Editing a nanobody against a Bradyrhizobium DNA-binding protein

The target was a DNA-binding protein, or possibly one domain of it, from an unclassified Bradyrhizobium. The site was a largely helical surface with short adjoining loops.

Target sequence: MRKPLKRKIVLAEIPDGRRCYTPEQCAEMLGVAMSTLWLILKSGTLKSFKAGRSRRITADAFHTYQDRGAS

Starting nanobody: QVQLQESGGGLVQPGGSLRLSCAASGSSYRIILMGWYRQAPGKQREQVATIIDDAIPHYADSVKGRFTISRDNAKNTVYLQMNSLKPEDTAVYYCNAKYVRRGLPGKSSWGQGTQVTVSS

Residues are numbered sequentially along each chain, without an antibody numbering scheme. All structures and binding effects here, however plausible, were computed and not measured.

At the start, the binder's CDR1 placed R30 against target Y65 and R68, and I32 against L30 and Y65. In CDR2, I52 touched target T36, L39 and I40, while D53 hydrogen-bonded to Y65. In CDR3, V100 rested on target L30 and Q66, R102 formed a salt bridge with D67, and G106 paired its backbone with that of M29. Each mutant was built on the working design, the best so far, and compared with it.

The bottom line on L33->F was no predicted change in binding, and the working design stayed. This CDR1 leucine only grazed target T36, and the larger ring found no steady contact.

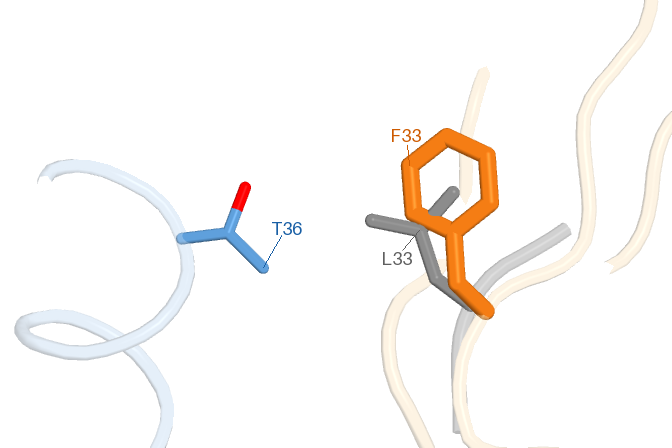
L33->F near target T36, with the old side chain gray, the new one orange and target residues blue. These views use one predicted model apiece and draw its polar contacts as dashes; only those that persist from model to model count as bonds in the text.

Mutant L104->S, modelled against the target, showed about the same affinity and was set aside. Leucine and serine both just brushed target M29 and Q66, suggesting that this CDR3 side chain contributed little.

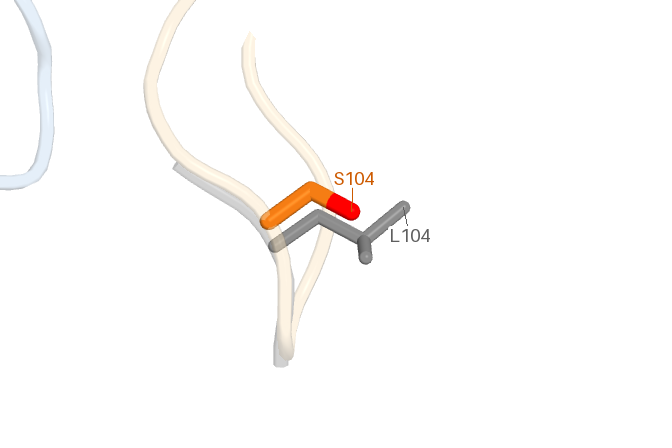
L104->S, with no target residue close enough to be drawn.

Carrying V100->T, the nanobody was predicted to bind more strongly, and this became the working design. Threonine is shaped like valine but has a hydroxyl in place of one methyl. It kept the packing on target L30 and Q66 and added a hydrogen bond to Q66, a likely source of the gain. Binder R101 also gained a backbone bond to Q66, although D53 lost its bond to target Y65.

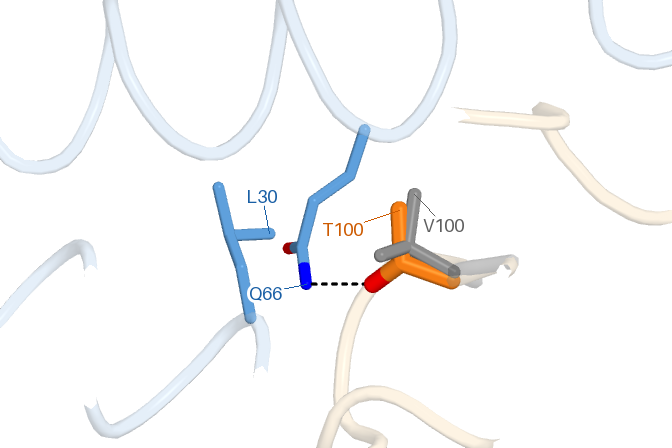
V100->T with target L30 and Q66.

Y29->L/I52->T/G103->M/G106->R amounted to a large predicted downgrade and was dropped. The mutant could not be placed reliably on the target. Binder Y29 and G103 had made only glancing contacts, whereas I52 had packed on target T36 and L39 and G106 had bonded to the M29 backbone. No single edit could be blamed.

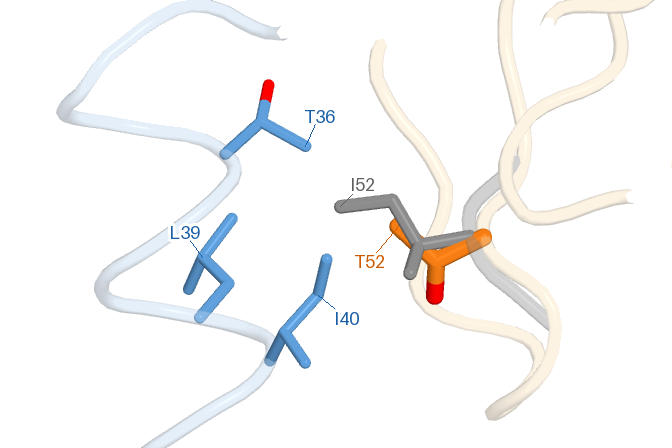
I52->T laid onto the earlier design's pose, with target T36, L39 and I40.

For the S28->G mutant, predicted binding improved, and the edit was kept. The CDR1 serine had skimmed target A70 and S71, while glycine made a backbone-to-backbone hydrogen bond with S71. Glycine's extra flexibility may have eased the loop's approach to the end of the target chain.

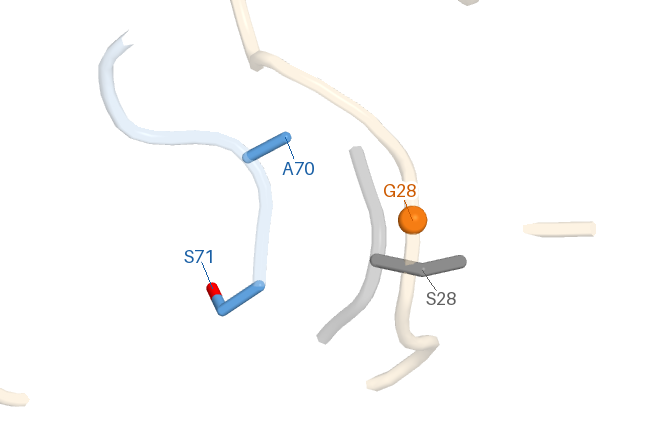
S28->G with target A70 and S71.

With R30->H/L33->V/D54->G/L104->E in place, the target was engaged better in the prediction, and all four edits were carried forward. Histidine packed on target Y65 and R68, giving up arginine's hydrogen bonds to their backbone. Removing a positive charge beside R68 may have helped, but no edit was isolated, and V33, G54 and E104 touched the target lightly at most. Elsewhere, binder I32 reached target I40 and D53 packed on and hydrogen-bonded to T45, while the G28 bond to S71 disappeared.

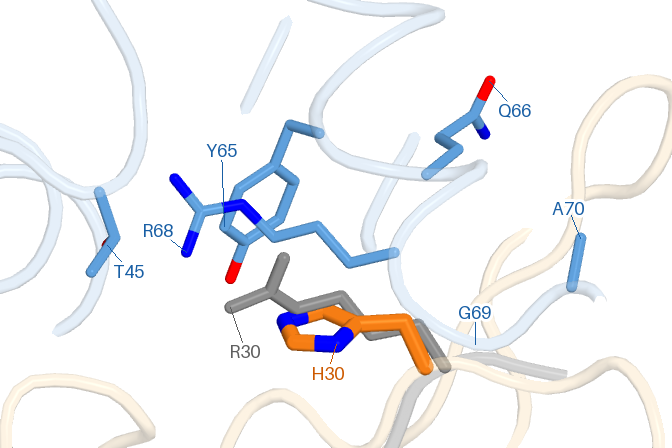
R30->H with target T45, Y65, Q66, R68, G69 and A70.

The verdict on I32->L/I52->P/T100->S/P105->S was far poorer predicted binding, with no dependable pose, and the mutant was discarded. Binder P105 had been peripheral, but I32, I52 and T100 together had covered target L30, V32, L39 and I40. Reshaping all three plausibly disrupted the hydrophobic core of the interface, and proline may also have distorted CDR2.

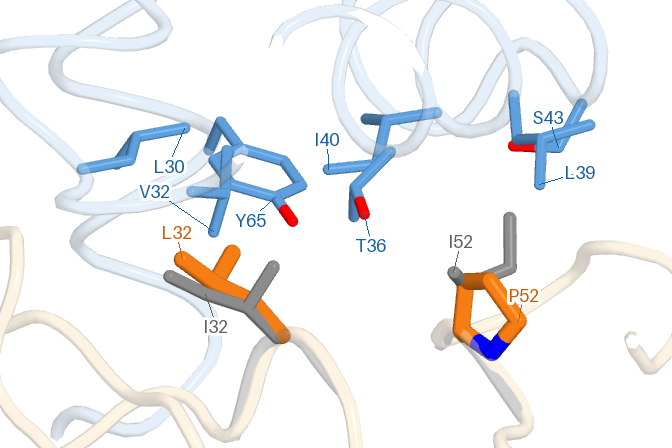
I32->L/I52->P laid onto the earlier design's pose, with target L30, V32, T36, L39, I40, S43 and Y65.

Mutant G106->F showed a loss in computed affinity and was not kept. The ring packed on target M29, L30 and G31, but glycine's backbone bond with M29 was gone, as were binder contacts with I40, S43 and T45. Close backbone pairing seemed to be worth more here than added nonpolar surface.

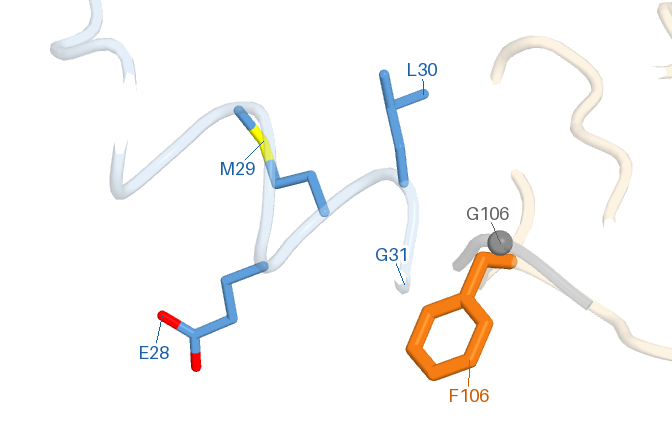
G106->F with target E28, M29, L30 and G31.

Carrying R102->Q, the nanobody was probably a weaker binder, so arginine stayed. Arginine had packed on target H63 and D67 and paired with the charge of D67. Glutamine retained the H63 contact but held D67 only through a backbone hydrogen bond. Either the lost charge or the lost packing could have been responsible.

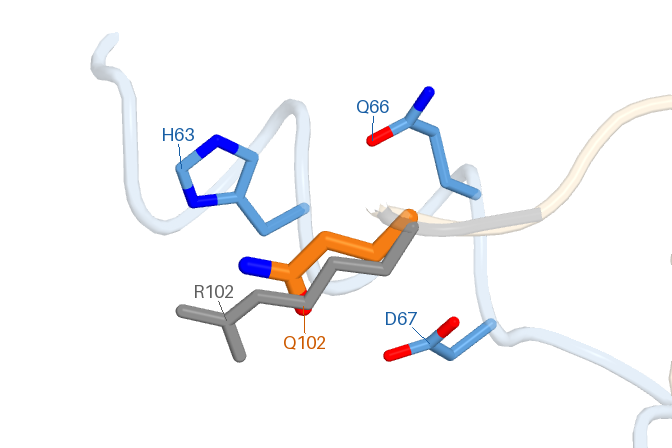
R102->Q with target H63, Q66 and D67.

I32->F/G54->L came out as neutral for predicted binding and was not adopted. Phenylalanine kept isoleucine's contacts with target L30, V32 and I40 and added Y65. Leucine packed on T45, which glycine had only grazed, while binder I56 left target S43. There was evidently room for the extra bulk, but no net reward.

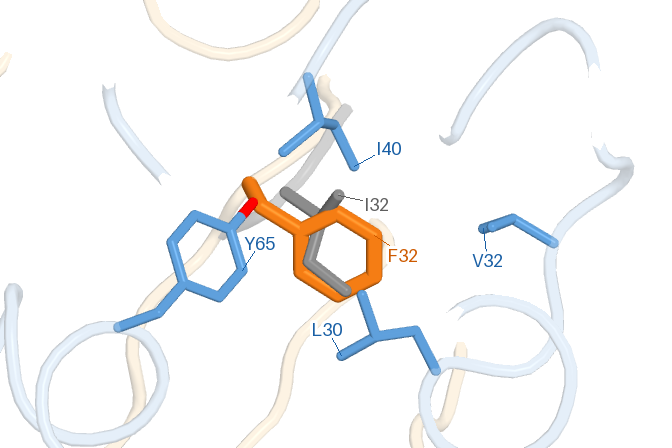
I32->F with target L30, V32, I40 and Y65.

For the H30->W/T100->Q mutant, predicted binding deteriorated sharply, and both edits were rejected. Tryptophan lay on target Q66 and G69 instead of Y65 and R68. Glutamine still touched L30 and bonded to Q66, even adding a bond to the M29 backbone, but it no longer packed on Q66. Binder I32 lost target I40 and D53 lost T45, suggesting that one or both larger side chains displaced their neighbours.

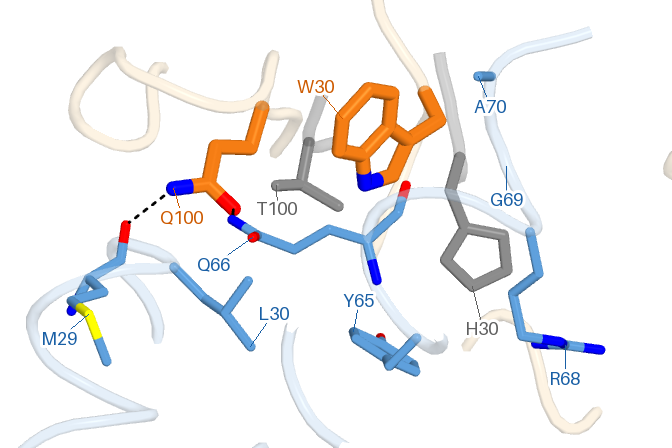
H30->W/T100->Q with target M29, L30, Y65, Q66, R68, G69 and A70.

With I56->L in place, the modelled binding was worse, and isoleucine was retained. It had rested on target S43, whereas leucine made no lasting contact. The two are isomers, so branching close to the backbone probably mattered at this CDR2 position.

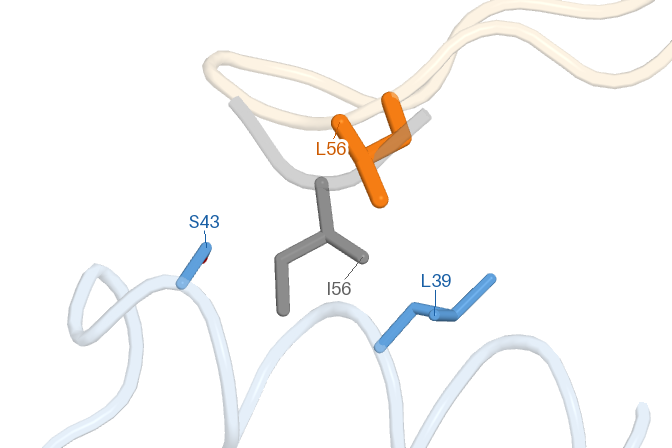
I56->L with target L39 and S43.

The upshot of G28->Y/Y29->Q was poorer predicted binding, and the working design stood. Glycine had skimmed target G69 and A70, but tyrosine found no steady partner, and position 29 only brushed G69 before and after. Packing by binder I32 on target I40 and by D53 on T45 was lost, perhaps through a change in CDR1 shape.

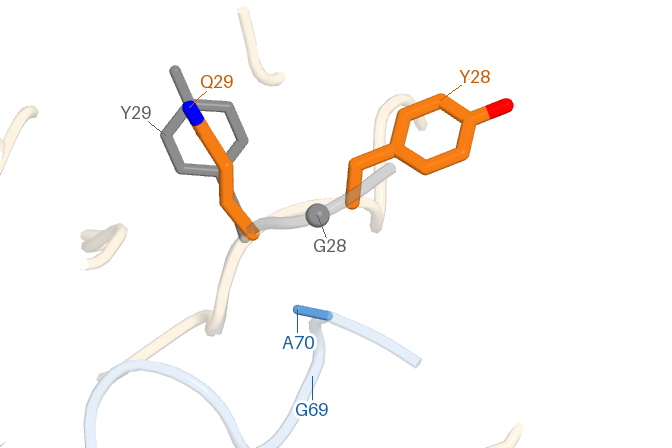
G28->Y/Y29->Q with target G69 and A70.

Mutant D53->E showed essentially unchanged computed affinity and was left behind. The longer acid kept its packing and hydrogen bond with target Y65 and reached R68 for a salt bridge, but let go of T45. The exchange appeared to be an even one.

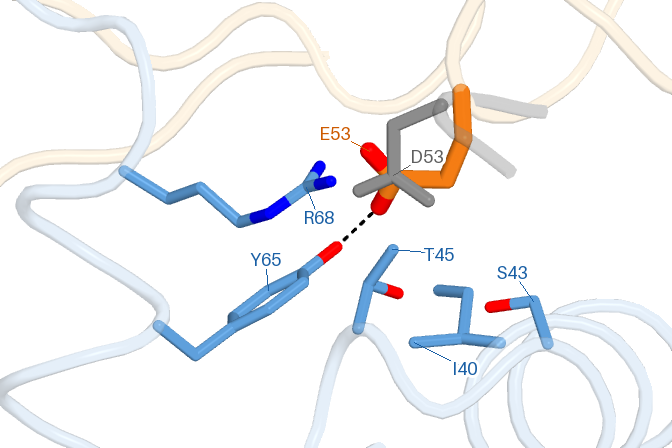
D53->E with target I40, S43, T45, Y65 and R68.

Carrying Y29->P, the nanobody was expected to bind more weakly, so tyrosine remained. Both residues barely reached target G69, and the contacts did not explain the loss. Proline's rigid backbone may have suited CDR1 poorly.

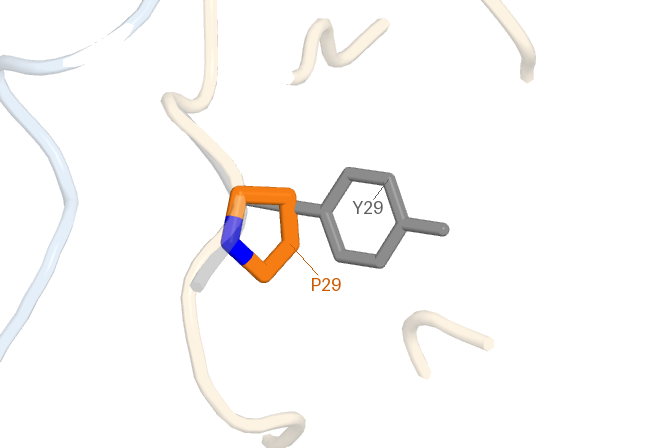
Y29->P, with no target residue near enough to be drawn.

H30->N/I52->T counted as a neutral pair for predicted binding and was not carried forward. Asparagine still packed on target R68 and replaced histidine's packing on Y65 with a bond to its backbone. Threonine preserved isoleucine's contacts with L39 and I40. Binder D53 gained a salt bridge to target R68, while I32 moved from V32 and I40 to Y65.

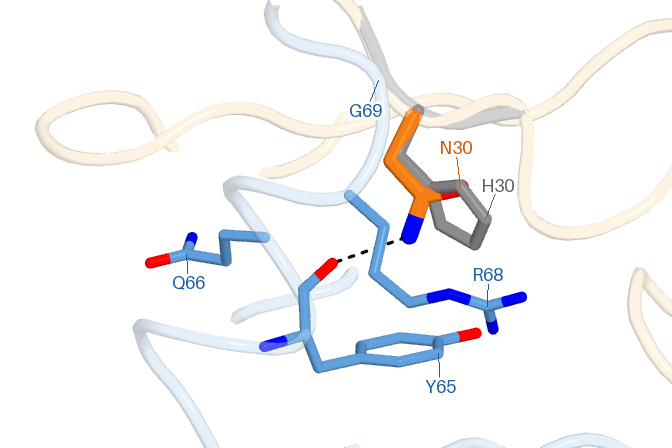
H30->N with target Y65, Q66, R68 and G69.

For the I52->T/R102->L mutant, predicted binding improved, and it became the working design. Threonine again packed on target L39 and I40. Leucine kept arginine's packing on H63 and D67 without the salt bridge, so that charge pair was not essential. Binder G103 gained a backbone bond to target Q66, I56 reached L39, and I32 again shifted to Y65. The earlier loss with glutamine may therefore have reflected poorer packing, although leucine was never tried alone.

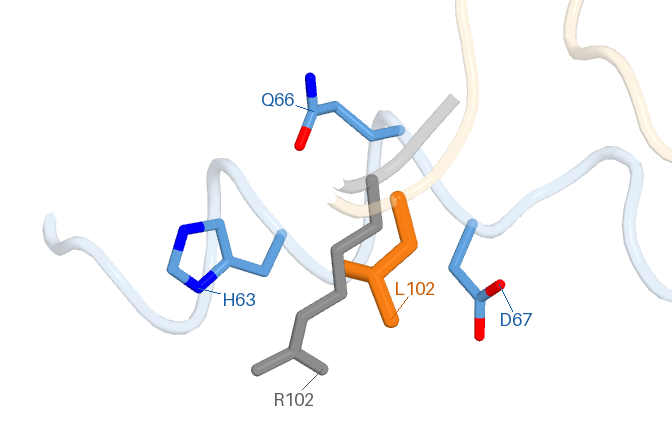
R102->L with target H63, Q66 and D67.

This last mutant was the best overall, with a confidently modelled interface and far better predicted binding than the start. It carried S28->G/R30->H/L33->V/I52->T/D54->G/V100->T/R102->L/L104->E.

Final nanobody: QVQLQESGGGLVQPGGSLRLSCAASGSGYHIIVMGWYRQAPGKQREQVATITDGAIPHYADSVKGRFTISRDNAKNTVYLQMNSLKPEDTAVYYCNAKYTRLGEPGKSSWGQGTQVTVSS

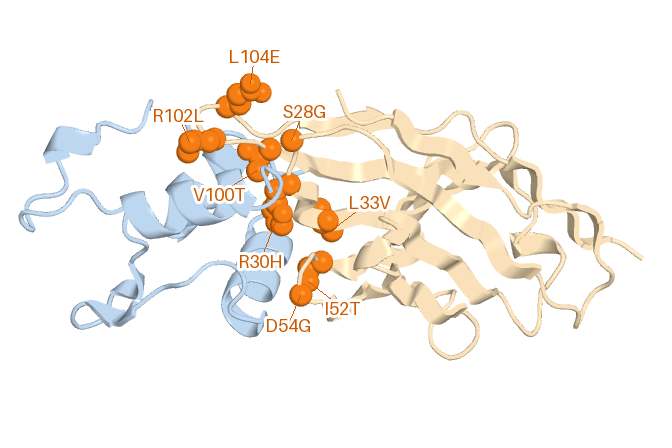
The final complex, with the target pale blue, the binder pale orange and side chains that differ from the start as orange spheres.

The predictions favored compact side chains over the target's hydrophobic patch: binder I32 on L30 and Y65, isoleucine or threonine at 52 on L39 and I40, and I56 on L39, K42 and S43. They favored threonine at binder position 100, packing on target L30 while hydrogen-bonding to Q66, which the backbones of binder G103 and E104 also engaged. Around target Y65 and R68, they suited a modestly sized residue such as histidine at binder position 30 and accepted either acid at 53. At 102, arginine or leucine could cover target H63 and D67. Glycine was preferred at 106, for backbone pairing with target M29, and at 28.

The predictions argued against proline at binder position 29, leucine at 56, glutamine at 102, phenylalanine at 106, and enlarging 30 and 100 together. Extra contacts did not help when they came at the expense of close packing and backbone bonds already in place.